The target is a protein of unknown function from Atopobiaceae.

Target sequence: MGAVNPDYYTQRKVEPIDVIERVCEGLDGRSAWLLGNVLKYALRAGYKTDDPTEDLTKAHNYAHRLVTGYWADE

Starting nanobody, numbered sequentially along its chain: QWQLVESGGGLVQAGGSLRLSCTASGFTFSSSWMLWYRQTAGNEREWVAFILVSGSTNYADSVKGRFTISRDNAKNTVYLQMNSLKPEDTAVYYCAASDMTSSEGDHWGQGTPVTVSS

Structure prediction before any mutation:
Amino acid sequence: MGAVNPDYYTQRKVEPIDVIERVCEGLDGRSAWLLGNVLKYALRAGYKTDDPTEDLTKAHNYAHRLVTGYWADE
Amino acid sequence: QWQLVESGGGLVQAGGSLRLSCTASGFTFSSSWMLWYRQTAGNEREWVAFILVSGSTNYADSVKGRFTISRDNAKNTVYLQMNSLKPEDTAVYYCAASDMTSSEGDHWGQGTPVTVSS
């Protein structure tokens, strides 16, 4: 396993998970789970997919549940 | 293929203790949020506790001070230590996981029943 120092990488880069956890750590679990997934999929749509529609649809569904108490297809 | 397997449930007298375990496979445990939910007959699943990748924890008000969530990344296992149990804690307890670094959906265990008798 390579010449790369993991502590060095960790100290120099803010990962998406760090942002997500900073936002969610004070919330109750329902809110944290839903909002965490909104953030996860929104961040993915910006960087990880050639067609962002699938990730944005997921983010939308989690946000819908958070706001209304129901999944978008209920 | 991912899997979450709960164990440790059973029958216990009010005031007693149980420790639930949930062992994960087939996904990256160390980058996942781990949660416990519970469900009583006729109701939606109710969140109980979570532990984040950072190790930060939070609890539903109804269990604060009585339940403790912990994780052991080396064993791919999350625990729920349940103390001072009450009859209202009677439920099926579910382990859940969300890998916050992947496009995989959420993972749920099959549940382990806990009965607290008065």

Every structure and binding outcome here is computed rather than measured.

## W33N + A96L

Say we engineer W33N + A96L into the binder: gain, loss, or no real change in predicted binding? A large loss.

In the starting design, binder Trp33 in CDR1 lies against target Ile20, Cys24, Ala32 and Gly36 and hydrogen-bonds to Glu21. Binder Ala96 touches the target's own Trp33. Asparagine probably cannot cover that broad helical patch, and leucine may crowd its neighbor, but the variant has no reliable modeled arrangement to check.

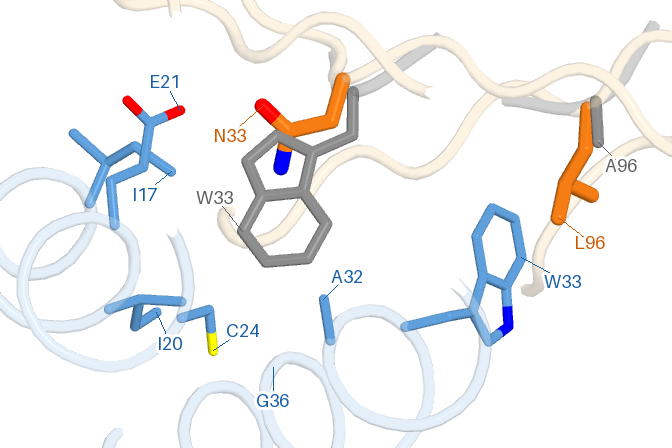
W33N + A96L laid onto the earlier pose near target Ile20, Glu21 and Trp33, with old side chains gray, new ones orange and target residues blue. These views use one predicted model apiece and draw its polar contacts as dashes; a bond that most other predictions lack is treated as absent in the text.

## F50N + S103A

If F50N + S103A is made, does predicted binding suffer? Yes, it does.

Binder Phe50 in CDR2 rests on target Gly29 and Ala32, small residues that leave room for a flat ring. Asn50 trades that packing for a hydrogen bond to the Gly29 backbone, probably a poor exchange. In CDR3, binder Ala103 keeps the backbone bond to target Lys58 but loses the one to Tyr41.

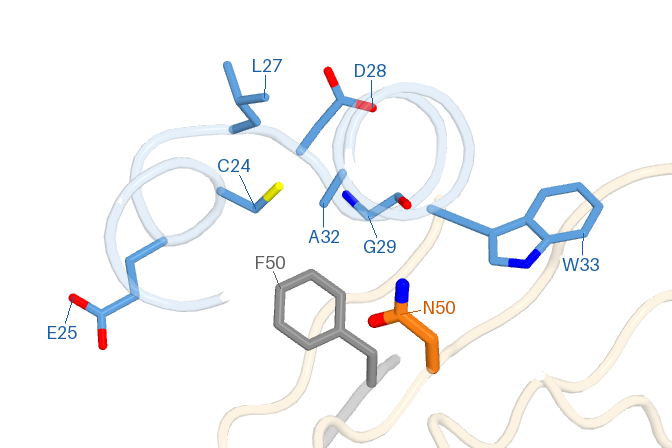
F50N beside target Gly29 and Ala32.

## L52N + M100T

Any predicted binding penalty from L52N + M100T? Yes, a large one.

Binder Leu52 leans on target Glu21 and Glu25, while binder Met100 reaches target Ile17, Gly36 and Lys40. The variant cannot be placed with confidence. Both replacements are more polar, and threonine is much shorter than methionine, so lost nonpolar packing is a plausible cause.

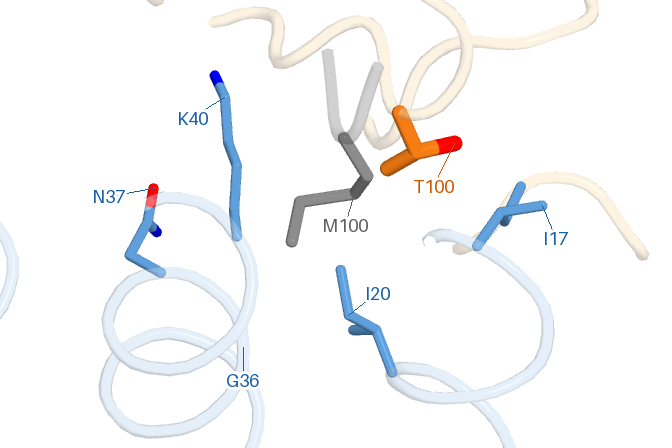
M100T near target Ile17, Gly36 and Lys40.

## F50V + S102R

Is it true that F50V + S102R leaves predicted binding unaffected? No, it drops.

Binder Val50 still meets target Gly29 but falls short of Ala32. Binder Arg102 loses serine's backbone bond to target Lys40 and only grazes Arg44 and Lys48. Both the missing ring and a positive charge among positive neighbors could contribute.

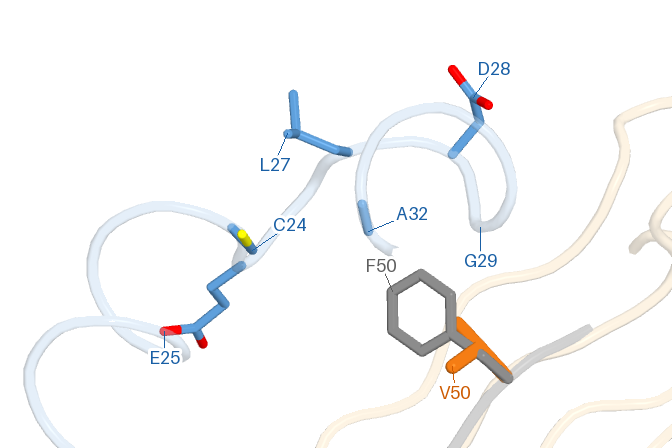
F50V facing target Gly29 and Ala32.

## F50Y + D106R

Is the binder predicted to bind better with F50Y + D106R? Yes, better, and this variant replaces the start as the running best.

Binder Tyr50 keeps a ring on target Gly29 and Ala32 and adds hydrogen bonds to the loop backbone at Gly26 and Leu27. Binder Arg106 stays against target Trp33 but gives up aspartate's hydrogen bonds to Trp33 and Tyr62. Tyrosine's hydroxyl is an appealing explanation, since it adds bonds without sacrificing packing, though the pairing prevents assigning credit.

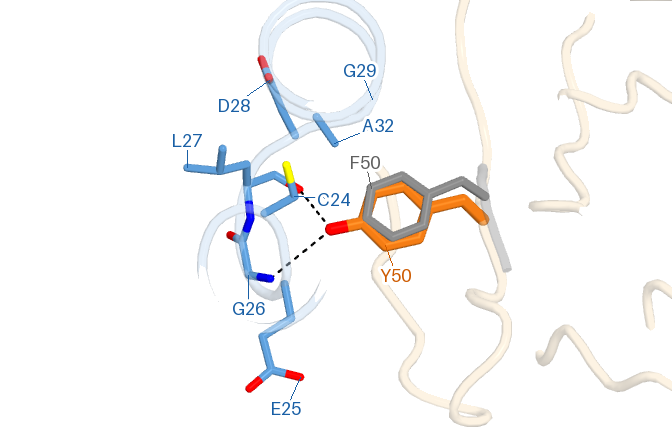
F50Y with target Gly26, Leu27, Gly29 and Ala32.

## Y50A + V53I

Say we introduce Y50A + V53I: is a gain, a loss, or no real change expected? A large loss.

Alanine removes both the ring and the hydroxyl of binder Tyr50. Isoleucine enlarges binder Val53, which touches target Ile17 and bonds through its backbone to Glu21. No dependable complex emerges, so a gap at 50 and crowding at 53 are only possibilities.

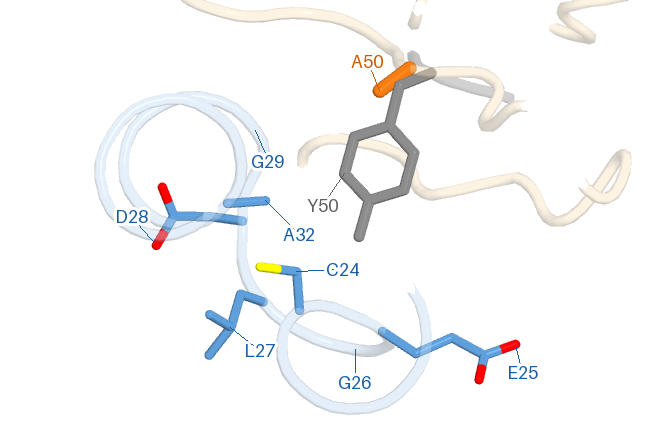
Y50A near target Gly26, Leu27, Gly29 and Ala32.

## Y50I + E104W

If Y50I + E104W is made, does modeled binding suffer? Yes, badly.

Binder Ile50 retains only the contact with target Gly29. In the running best, binder Glu104 hydrogen-bonds to target Tyr41 and forms salt bridges with Arg44 and Lys58, whereas tryptophan merely brushes Lys40 and Tyr41. Hydrophobic side chains seem a poor substitute for these polar links.

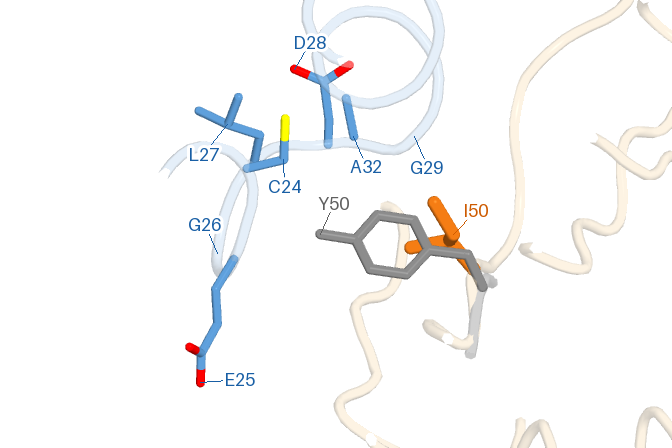
Y50I beside target Leu27, Gly29 and Ala32.

## Y50N + L52F

Any penalty in computed binding from Y50N + L52F? Yes, a penalty.

Binder Asn50 hardly reaches target Gly29, and binder Asn58 loses its bond to the target's Gly26 backbone. Binder Phe52 stays on target Glu21 while exchanging Glu25 for Cys24. Since position 52 still packs, the missing tyrosine looks the likelier cause.

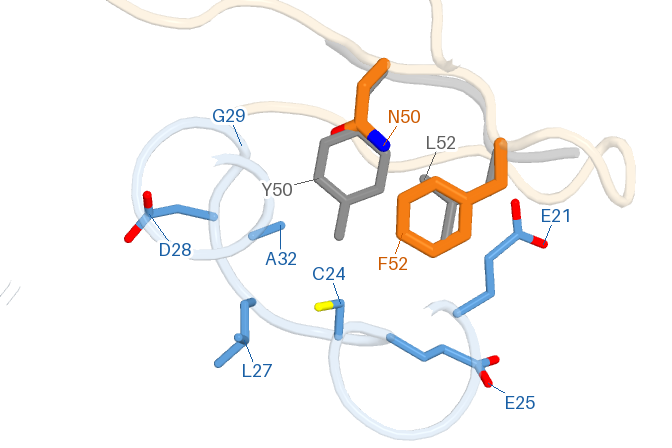
Y50N + L52F with target Glu21, Cys24 and Gly29.

## M100L + E104D

Is it true that M100L + E104D makes no difference to predicted binding? No, it falls.

Binder Leu100 keeps target Gly36 and picks up Ile20, but lets go of Ile17 and Asn37. Binder Asp104 still bonds to target Tyr41 and Lys58, while its other salt bridge moves from Arg44 to Lys40. The chemistry is conserved, so shape and reach may matter, but the contacts offer no clear explanation.

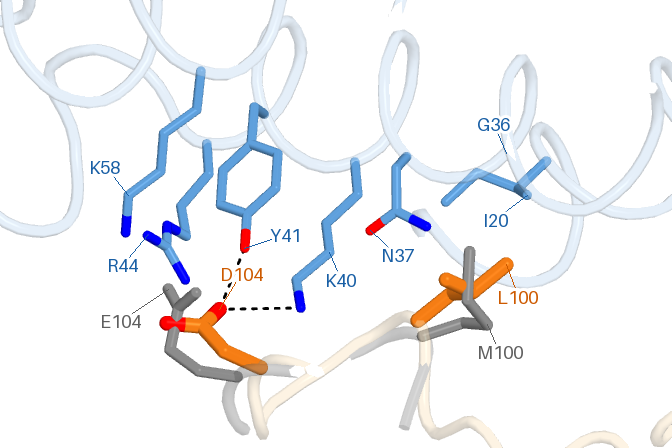
M100L + E104D among target Ile20, Gly36, Lys40, Arg44 and Lys58.

## V53K + E104W

Does the modeled binder bind better with V53K + E104W? No, far worse.

Binder Lys53 puts a long, charged side chain where valine meets the target's nonpolar Ile17. Binder Trp104 removes the acid that pairs with target Arg44 and Lys58. Either mismatch could be costly, although the variant's placement is too uncertain to tell.

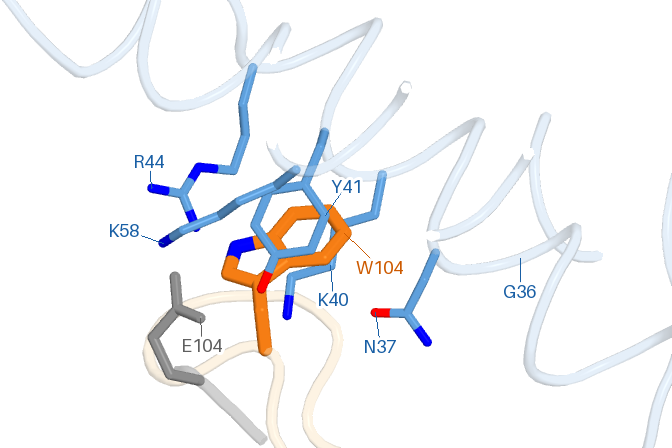
E104W laid onto the earlier pose near target Tyr41, Arg44 and Lys58.

## L52F + N58R

Say we build in L52F + N58R: gain, loss, or no real change in predicted binding? No real change, so neither is carried forward.

Binder Phe52 again sits against target Glu21 and Cys24. Binder Arg58 preserves asparagine's bonds to the target backbone at Gly26 and Leu27 and also rests on Gly26, though binder Tyr50 loses its bond there. Each replacement appears to do roughly its predecessor's job.

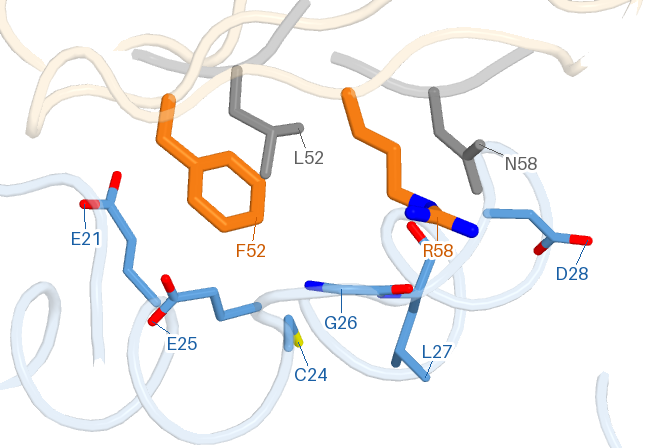
L52F + N58R with target Glu21, Cys24, Gly26 and Leu27.

## S56E + S98R

If S56E + S98R is made, is binding expected to suffer? Yes, severely.

Binder Ser56 sits at the edge of target Glu25, and binder Ser98 hydrogen-bonds to target Trp33. The variant docks differently, with binder Glu56 finding no lasting partner and Arg98 bonding to target Ser31. Charge repulsion at 56 or excess bulk at 98 may disfavor the original arrangement.

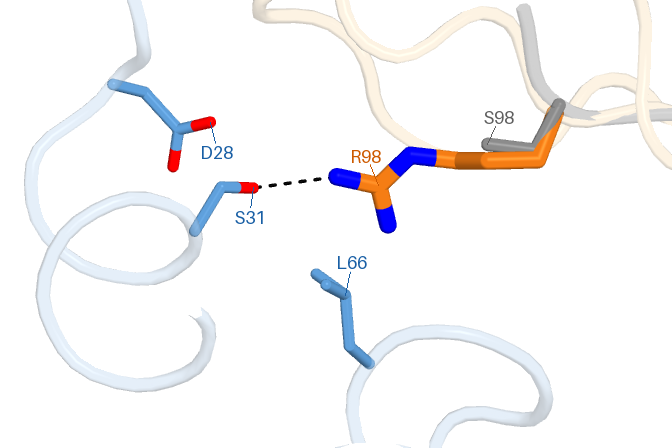
S98R near target Asp28, Ser31 and Leu66, with the old binder laid onto the new pose.

## V53N + R106L

Any predicted binding penalty from V53N + R106L? Yes, there is one.

Binder Asn53 keeps the backbone bond to target Glu21 but now leans on that residue instead of Ile17. Binder Leu106 contacts target Trp33, as arginine does. The lost nonpolar contact with Ile17 is the more visible suspect, though leucine may share the blame.

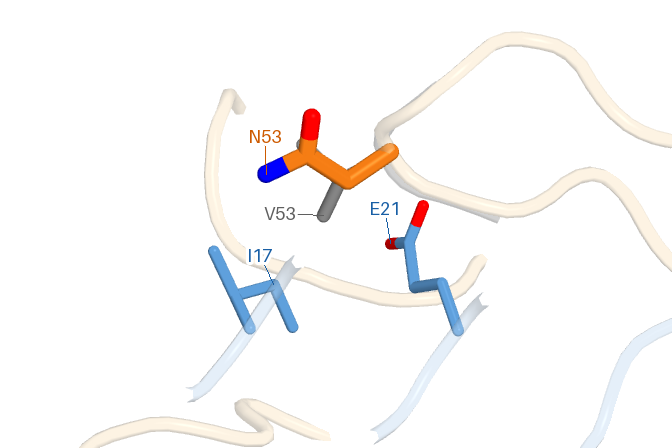
V53N beside target Ile17 and Glu21.

## M34F + S103Q

Is it true that M34F + S103Q leaves computed binding unaffected? No, it rises, and both replacements join the running best.

Binder position 34 has no persistent target contact with either side chain. Binder Gln103 makes the same backbone bond to target Lys40 as serine, while binder Glu104 gains packing against target Lys58. These contacts explain little. Phenylalanine might steady the nanobody from within, or glutamine might adjust CDR3.

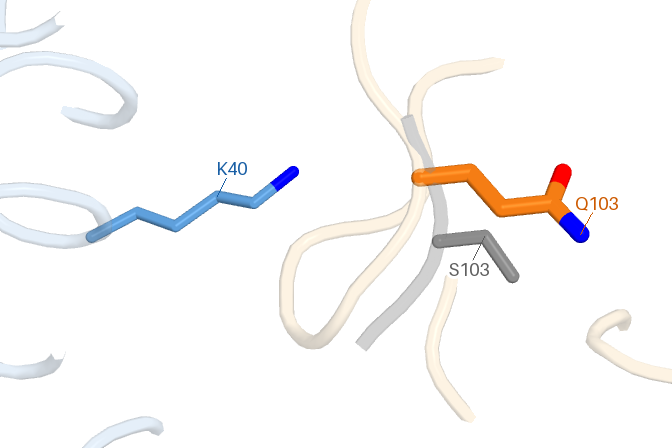
S103Q beside target Lys40.

## S98N + R106M

Is the binder predicted to bind better with S98N + R106M? Yes, better, and this becomes the running best.

Binder Asn98 keeps serine's hydrogen bond to target Trp33 and adds one to Asn37, as suits an amide that can both donate and accept. Binder Met106 lies against target Trp33 without arginine's charge. The added bond, a nonpolar partner for the ring, or both may help.

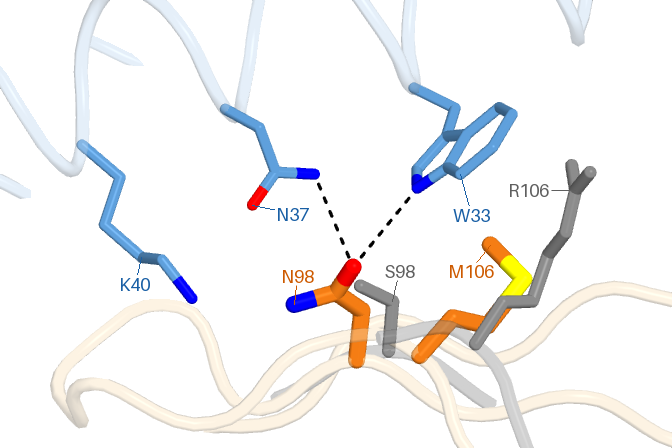
S98N + R106M with target Trp33, Asn37 and Lys40.

## S56K + D99W

Say we engineer in S56K + D99W: gain, loss, or no real change in modeled binding? A large loss.

Binder Lys56 gains a salt bridge to target Glu25, but binder Trp99 loses aspartate's backbone bond to target Lys40. Further along CDR3, Thr101 loses its bond to target Arg44, and binder Gln103 its bonds to target Glu54 and Lys58. A disturbed loop may well outweigh the new charge pair.

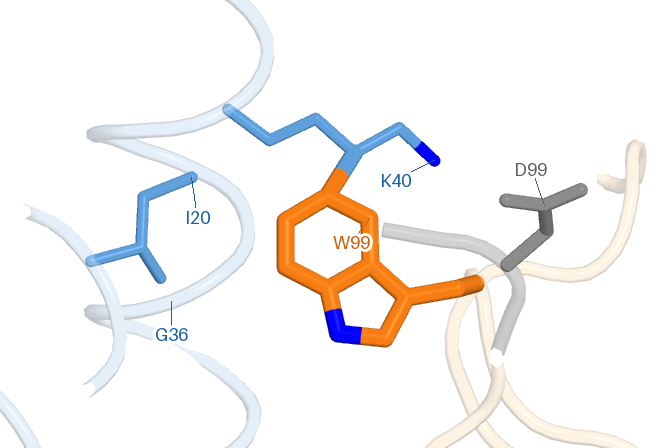
D99W near target Ile20, Gly36 and Lys40.

## Y50K + N58V

If Y50K + N58V is made, does predicted binding suffer? Yes, it suffers.

Binder Lys50 imitates tyrosine, lying on target Gly29 and Ala32 and bonding to the backbone at Cys24, Glu25 and Leu27. Binder Val58 touches target Gly26 but cannot make asparagine's hydrogen bonds to that loop. Those missing bonds may be the cost, or a flexible chain may fit less well than a rigid ring.

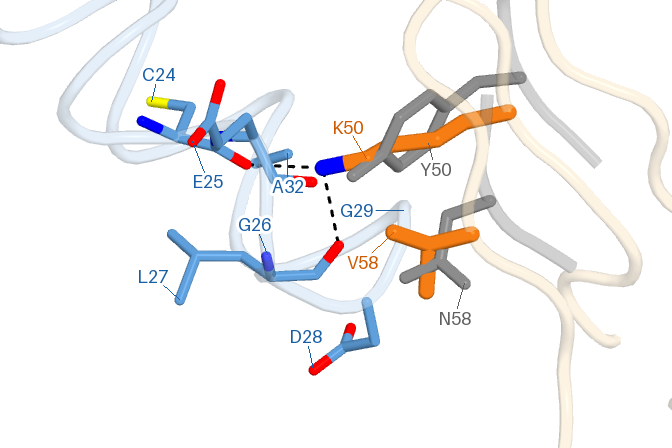
Y50K + N58V with target Glu25, Gly26, Leu27 and Gly29.

## L52T + V53K

Any expected binding penalty from L52T + V53K? Yes, a heavy one.

Threonine shortens binder Leu52, which spans target Glu21 and Glu25, and lysine replaces the binder valine next to target Ile17. No trustworthy complex results. The nearby acids might seem to welcome lysine, but nonpolar packing appears more valuable here.

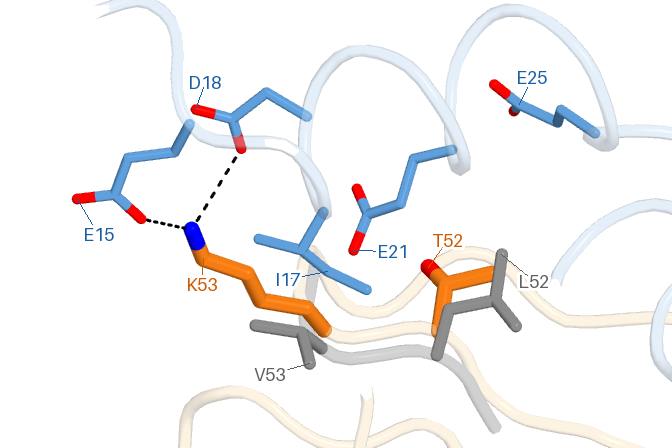
L52T + V53K near target Ile17, Glu21 and Glu25.

## What the predictions favor

The overall best carries M34F + F50Y + S98N + S103Q + D106M and is predicted to bind far better than the start, in a confidently modeled complex.

Final sequence: QWQLVESGGGLVQAGGSLRLSCTASGFTFSSSWFLWYRQTAGNEREWVAYILVSGSTNYADSVKGRFTISRDNAKNTVYLQMNSLKPEDTAVYYCAANDMTSQEGMHWGQGTPVTVSS

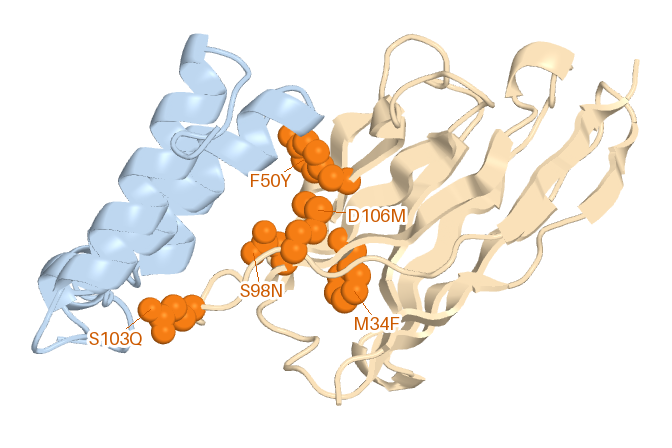
The final complex, with the target pale blue, the binder pale orange and side chains that differ from the start as orange spheres.

Because replacements come in pairs, preferences at single positions are inferences. The predictions favor aromatic rings over the small residues of the target's helices: binder Trp33 across target Cys24, Ala32 and Gly36, and binder Tyr50 on target Gly29 and Ala32. The target's Gly26 and Leu27 backbone suits hydrogen-bonding partners, supplied by that tyrosine and by asparagine or arginine at binder 58. Binder positions 52 and 53 do best with nonpolar side chains, leucine or perhaps phenylalanine at the first and compact valine at the second.

In CDR3, the favored design places a small amide at 98 against target Trp33 and Asn37, methionine at 100 against target Ile17 and Gly36, and methionine at 106 against target Trp33. Binder Asp99 through Glu104 make backbone bonds to target Lys40, Tyr41, Arg44 and Lys58, and binder Gln103 also reaches target Glu54 and Asp55.

The predictions argue against removing the binder's rings at 33 or 50, making 52 or 53 polar, shortening Met100, or putting bulky residues at 98, 99 or 104. Both variants with a charge at 56 also fare poorly, even the one that gains a salt bridge.